# Minibinder design against a Bacteroidales MmcQ/YjbR family protein

The target is an MmcQ/YjbR family DNA-binding protein from Bacteroidales.

Target sequence: MDLMDCRDYILSLPEVEESQSFDDEVVVYKIGGKWFAVVIFSRGGYLAVKCNPDRAIILRDRYSAITPAWHFNKRHWNDLLVAQLPDEVVKREIRHSYFCVVKKGVVPKSRRCELLVLASEAGIVDDAELFY

Starting binder sequence: FIEEVIRRVEAGEEIFRQAKRDGKSDDEALEAVYKSGLLGLAGVQVVQDLVMAETEDQKAEAEKELGDYLIDELEAERRRRAQ

Modelled complex:
Amino acid sequence: MDLMDCRDYILSLPEVEESQSFDDEVVVYKIGGKWFAVVIFSRGGYLAVKCNPDRAIILRDRYSAITPAWHFNKRHWNDLLVAQLPDEVVKREIRHSYFCVVKKGVVPKSRRCELLVLASEAGIVDDAELFY
Amino acid sequence: FIEEVIRRVEAGEEIFRQAKRDGKSDDEALEAVYKSGLLGLAGVQVVQDLVMAETEDQKAEAEKELGDYLIDELEAERRRRAQ
């Protein structure tokens, strides 16, 4: 995938908003007002995504194209060099970030539940438990 | 050094709250935090978590993420001093 393919996939998730109001360098993808994916063009082909910290360590060991995020907290965020990864790995990590943020960041609780139902009805799942 | 990073985060929170008192949206308030120049993107993201936390679980998570952010800033400072 390139970054445009990533953008199309990110925007296919329920209720995602895109914003570029900070400057021309930064594109932020939000769910419930909270950031779950970020593109910083000077990084050159990286997508920053949130990740469960234990999962993030495993991914960085498994894929040289997955590294601690340069611009965000290195415990909670990964940089994905998207052109060097299998397409399904990129999509899976985008879904995982979306669910991380929905489960912990979105309020009120009824909205969180609504989004989880919408994702389930679309066949979008957080497959962290299938990850090794 | 950590006290200075904490002061910058607290200043970011106040910028956000002042923008909200002025009738700005959450997005506009967060933009004001970024454009103040006090914090990089990681710090702005932490401010977002702190000011948008509503439940006790969310407040606890935001405090944990602040702690992890401070650890990153300290490690980055140690690396700069070693050069």

Nothing here is measured: the structures are predicted, and each effect on binding is a computational judgment of the modelled interface.

Round 1. L41D and Q45S, in helix 3 of the binder, are predicted to be very harmful. In the starting design, binder L41 sits among the target's F22, V26, W35, I40 and F72, while binder Q45 lies against W35, F72 and W77. The variant has no reliable docked position, so its contacts cannot be read. Placing a charge in this hydrophobic patch is a likely cause, though shortening Q45 may also matter. The starting design remains the template, meaning the best design so far, on which the next edits are made.

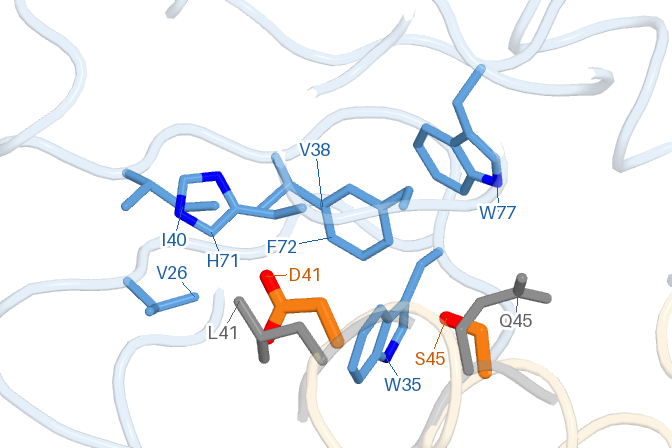
L41D and Q45S laid onto the earlier design's pose near target W35, I40, F72 and W77, with old side chains in gray, new ones in orange and target residues in blue. Here and below, any dashes link polar atoms that lie close in one sampled model; the text counts only contacts that most of the models share.

Round 2. With E31A in helix 2 and Q58D and E65M in helix 4, predicted affinity is higher. Binder A31 touches the target's S21 and F22, as the glutamate did. Binder Q58 only grazed the target's K104 to V107 stretch and R112, whereas D58 rests against V106, bringing a negative charge to a basic region. Binder position 65 trades a salt bridge with target K50 for packing on H76. Either helix 4 change could plausibly help, but this round cannot separate the edits. All three enter the template.

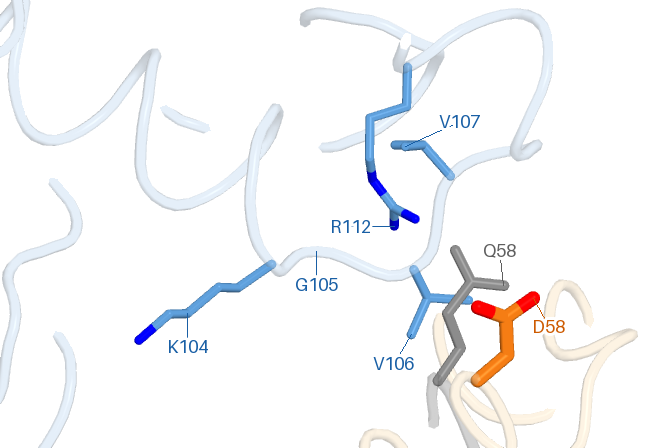
Q58D beside target K104, G105, V106, V107 and R112.

Round 3. K59L, in helix 4, is predicted to stabilize the complex. Neither lysine nor leucine makes lasting contact with the target, although the neighbouring binder residue D58 now packs against target V107. The effect is probably indirect: leucine favors a helix, and the edit removes a positive charge from a helix that faces basic target residues. L59 is carried forward.

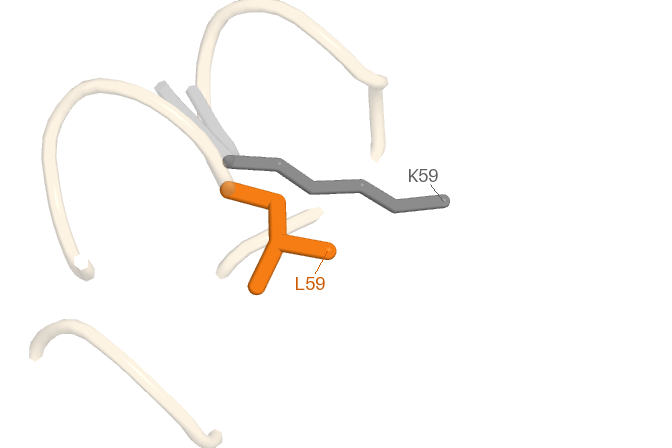
K59L, with no target residue close enough to be drawn.

Round 4. V44A, in helix 3, makes the modelled interaction weaker. Binder V44 packs against the target's W35, and alanine is too short to hold that contact. Binder D27 and L30 pick up contacts with W35, but L41 loses its contacts with target V26 and I40. This suggests that bulk at position 44 both covers the tryptophan and helps seat L41. The template keeps V44.

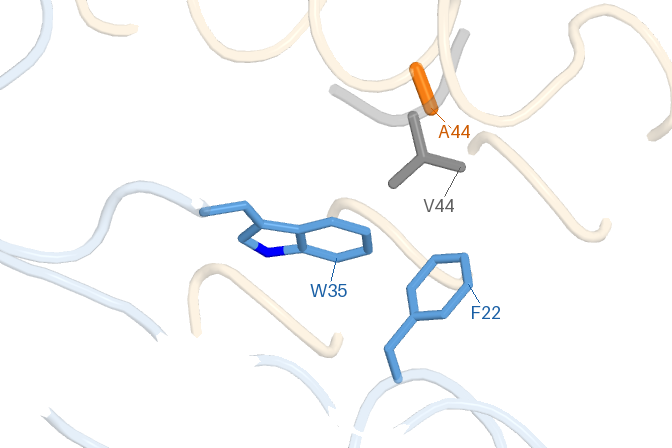
V44A near target F22 and W35.

Round 5. M65I, in helix 4, lowers predicted affinity. Both side chains lie against the target's H76, so the local contacts do not explain the difference. Elsewhere, binder Q45 loses touch with target W77. Isoleucine branches close to the backbone and may fit this spot less easily than a flexible methionine. M65 stays.

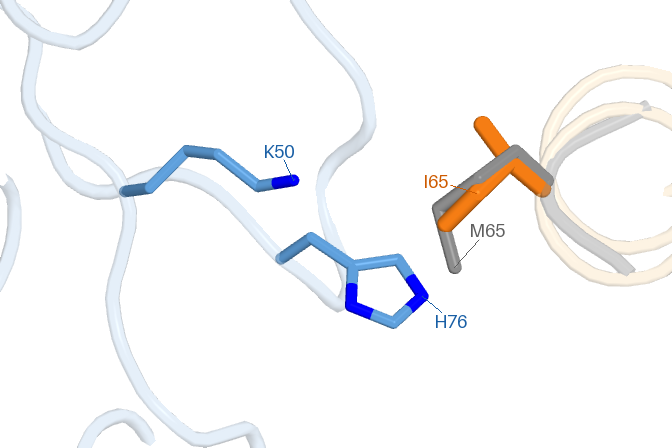
M65I near target K50 and H76.

Round 6. L41I, A42N and Q48Y, all in helix 3, are predicted to destabilize the complex severely. In the template, binder L41 fills the hydrophobic patch, A42 lies on target F72 and forms a backbone hydrogen bond with H71, and Q48 hydrogen-bonds to the backbone of target G33 while resting on K34. The variant cannot be placed on the target with confidence. Reshaping or enlarging these closely fitted residues may keep the helix from seating, but no single edit can be blamed. None is kept.

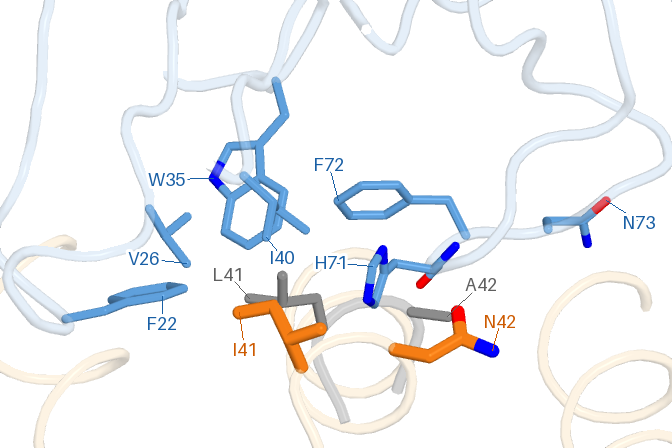
L41I and A42N near target F22, V26, W35, I40, H71 and F72.

Round 7. L30F in helix 2 and M52Q in helix 3 are together predicted to be harmful. Binder F30 packs on the target's F22, as leucine did, so the larger ring finds no new partner. Binder Q52 keeps the methionine's packing on target K34 and adds a hydrogen bond to it, while binder Y34 loses its hydrogen bond to target D23. An exposed hydrogen bond competes with water and may be worth little, but the contacts do not show which edit carries the cost. The template is unchanged.

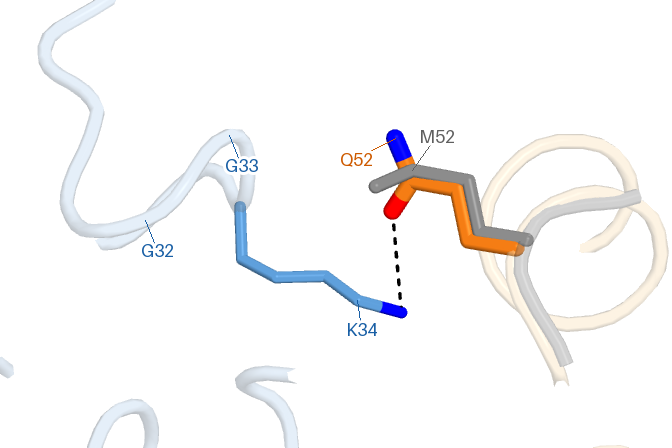
M52Q beside target G32, G33 and K34.

Round 8. With L41I and Q48A in helix 3 and D68H in helix 4, predicted affinity is much lower. Binder I41 keeps the target's F22, W35 and F72, but exchanges V26 and I40 for H71, and binder A42 loses its backbone hydrogen bond to H71. Binder A48 touches target W35 and cannot make the glutamine's hydrogen bond to G33. Binder H68 still hydrogen-bonds to target H76, but lacks the aspartate's salt bridge with R75 and backbone hydrogen bond to N73. Any of these losses could contribute, and all three edits are dropped.

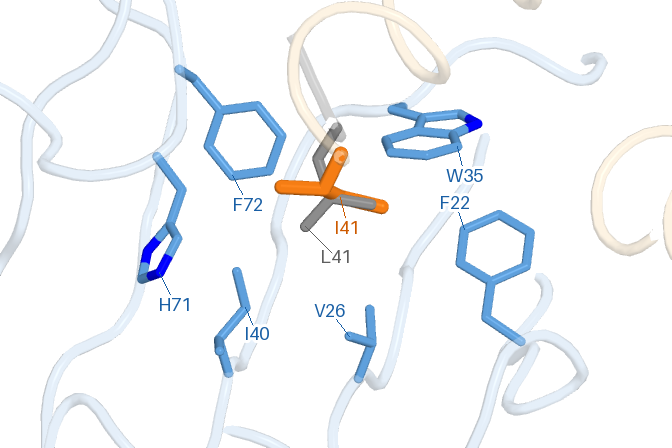
L41I among target F22, V26, W35, I40, H71 and F72.

Round 9. A31E, which restores the starting residue in helix 2, is predicted to be harmless, with no clear gain. Like alanine, binder E31 touches the target's S21 and F22, and it adds a hydrogen bond to S21. Some helix 3 packing on target F22, W35 and W77 drops out. Position 31 appears tolerant, which suggests that the gain in round 2 comes mainly from the helix 4 edits. The template keeps A31.

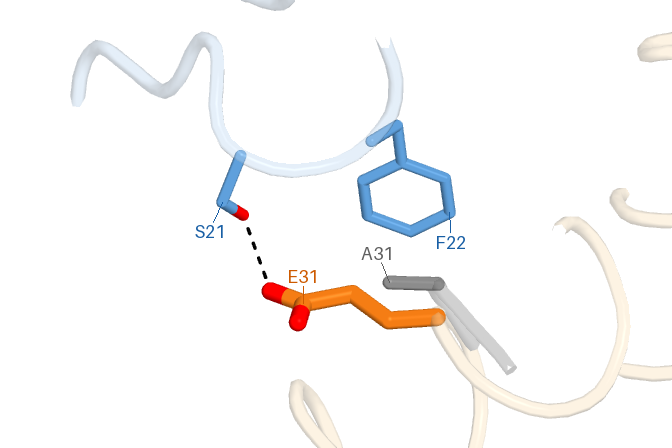
A31E beside target S21 and F22.

Round 10. K35R, in helix 2, leaves predicted affinity about the same. Both binder residues are long and positive, and both only brush the target's S21 and F22. The contacts of binder Y34 with target D23, V44 with W35 and Q45 with W77 lapse without a clear cost, a reason not to read too much into any one lost contact. K35 stays.

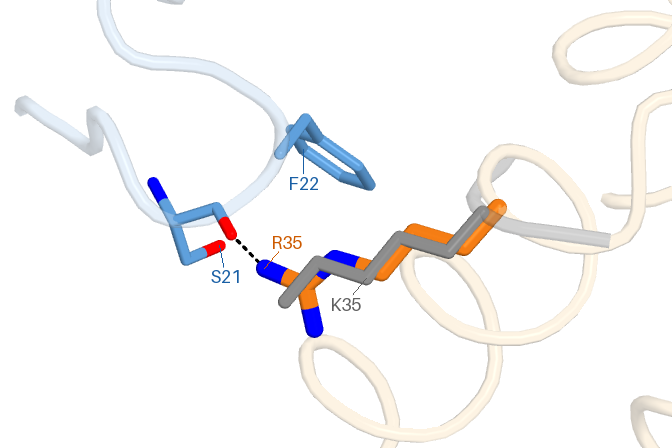
K35R near target S21 and F22.

Round 11. E61D and M65R, in helix 4, make the modelled interaction much weaker. Binder E61 only skims the target's K104, and the shorter aspartate has no steady partner. Binder R65 gives up the methionine's packing on target H76 and brings a positive charge close to K50. The salt bridges from binder D58 to target R112 and from D68 to R75 also disappear. Repulsion from this basic surface is a plausible cause, although the arginine is not tested alone. Neither edit is kept.

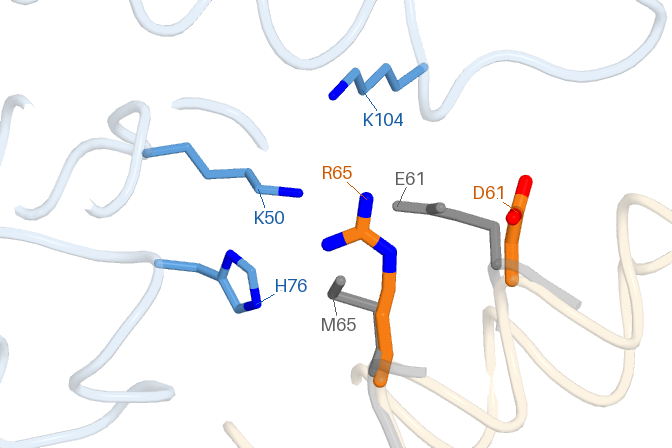
M65R and E61D near target K50, H76 and K104.

Round 12. Y34M and K35N in helix 2, with D57R in helix 4, are predicted to be strongly harmful. Binder Y34 packs on the target's F22 and hydrogen-bonds to D23, and methionine does neither. Binder N35 stays at the fringe, as the lysine did. Binder D57 forms a salt bridge with target K109, whereas R57 sits near the like charge of R112. The lost ring and the reversed charge are both reasonable suspects. The template stays as it is.

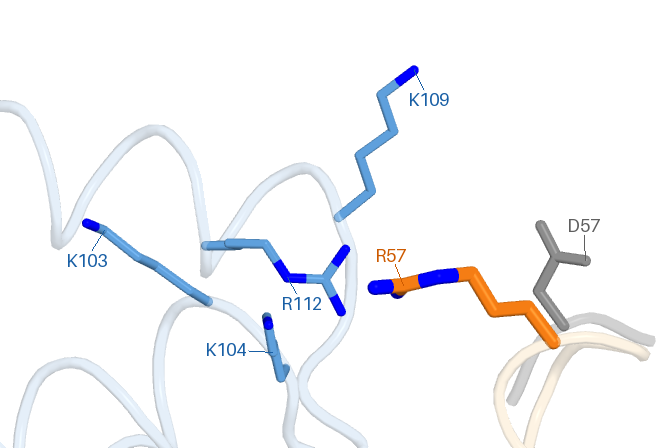
D57R near target K103, K104, K109 and R112.

Round 13. L41V, in helix 3, is predicted to destabilize the complex. Binder V41 keeps the target's F22 and F72 and gains H71, but no longer reaches V26, W35 or I40. Isoleucine shows a similar shift in round 8. Because this edit is made alone, it is the clearest evidence that being hydrophobic is not enough here: the patch seems to need leucine's reach and shape. L41 is retained.

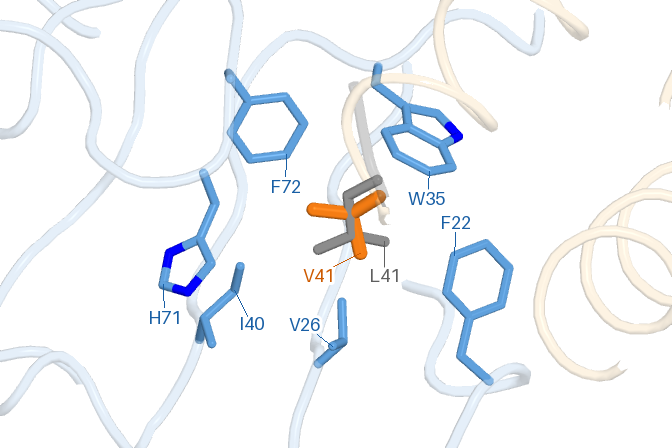
L41V among target F22, V26, W35, I40, H71 and F72.

Round 14. With V44L and D49Y, in helix 3, the modelled interaction gets stronger. Binder L44 spans the target's F22 and W35, where valine touched only W35. Binder Y49 replaces a salt bridge to target K34 with packing on K34 and G105. Elsewhere, binder Y34 adds packing on target D23, and M65 loses contact with H76. Broader surface coverage probably accounts for the gain, in line with the cost of shrinking position 44 in round 4, but the credit cannot be divided. Both edits join the template.

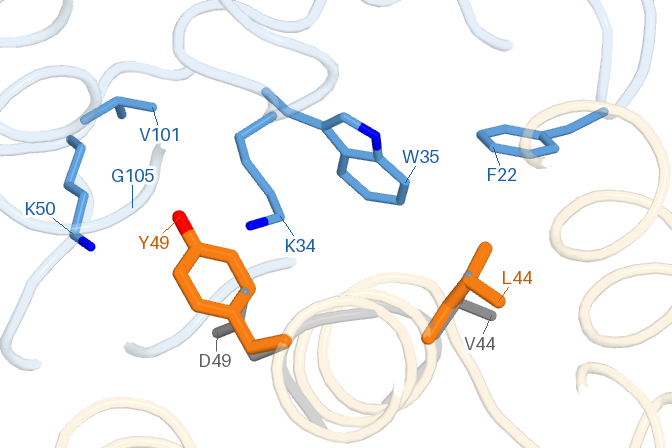
D49Y and V44L near target F22, K34, W35 and G105.

Round 15. Q48L and Y49N, in helix 3, give lower predicted affinity. Binder L48 packs on the target's W35, losing the glutamine's hydrogen bond to G33 and its contact with K34. Binder N49 packs on target K34 and hydrogen-bonds to it, but does not extend to G105. The salt bridge from binder D58 to target R112 is also lost. As in round 7, a new hydrogen bond to K34 appears not to offset the other changes. The template keeps Q48 and Y49.

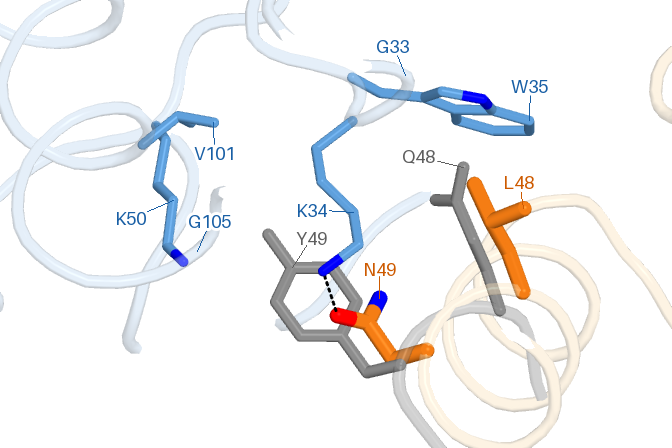
Q48L and Y49N near target G33, K34, W35 and G105.

Round 16. A31N and Y34N in helix 2, with Q48K in helix 3, are predicted to be very harmful. No dependable binding pose emerges, so only the template's contacts can guide an explanation. Binder A31 is peripheral, but Y34 lies against the target's F22 and D23, and Q48 engages G33 and K34. Asparagine would cover less surface than tyrosine, and a lysine at position 48 could repel target K34. None of the edits is adopted.

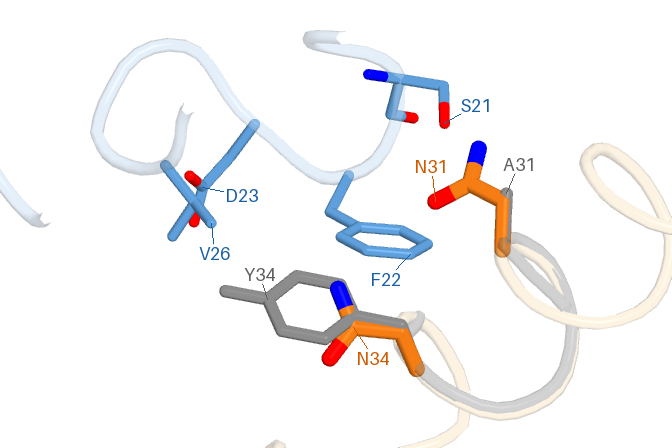
Y34N and A31N laid onto the earlier design's pose near target S21, F22, D23 and V26.

The best design overall is the template from round 14, which carries E31A, V44L, D49Y, Q58D, K59L and E65M. Its predicted affinity is much higher than that of the starting design, and its interface is modelled with confidence.

Final binder sequence: FIEEVIRRVEAGEEIFRQAKRDGKSDDEALAAVYKSGLLGLAGLQVVQYLVMAETEDDLAEAEKMLGDYLIDELEAERRRRAQ

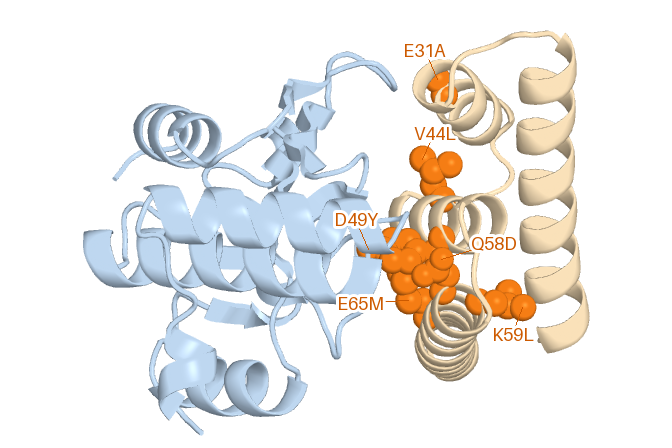
The whole final complex, with the target in pale blue, the binder in pale orange and the side chains that differ from the start as orange spheres.

The predictions favor a binder that covers the target's hydrophobic patch of F22, V26, W35, I40 and F72 with well-fitted nonpolar side chains. Helix 3 carries this part of the interface, with leucine at position 41 and valine or leucine at 44, while A42 and Q45 line the target's aromatic residues. Further along, the favored design has Q48 bonded to the backbone of target G33, and Y49 and M52 packed against K34. From helix 2, L30 and Y34 cover target F22, and D27 pairs with K30. Every variant that replaces binder Y34 or Q48 fares worse, though always alongside other edits. Binder positions 31 and 35 tolerate the changes tested alone.

On helix 4, the predictions favor acidic and neutral side chains. Binder D57, D58 and D68 can pair with the target's K109, R112 and R75, and D72 hydrogen-bonds to N73 and the backbone of K74. Leucine is preferred to lysine at binder position 59, and methionine to isoleucine at 65. They disfavor shortening binder positions 41 and 44 and, on the evidence of combined edits, placing a charge in the hydrophobic patch or a positive side chain near the target's K34, K50 or R112.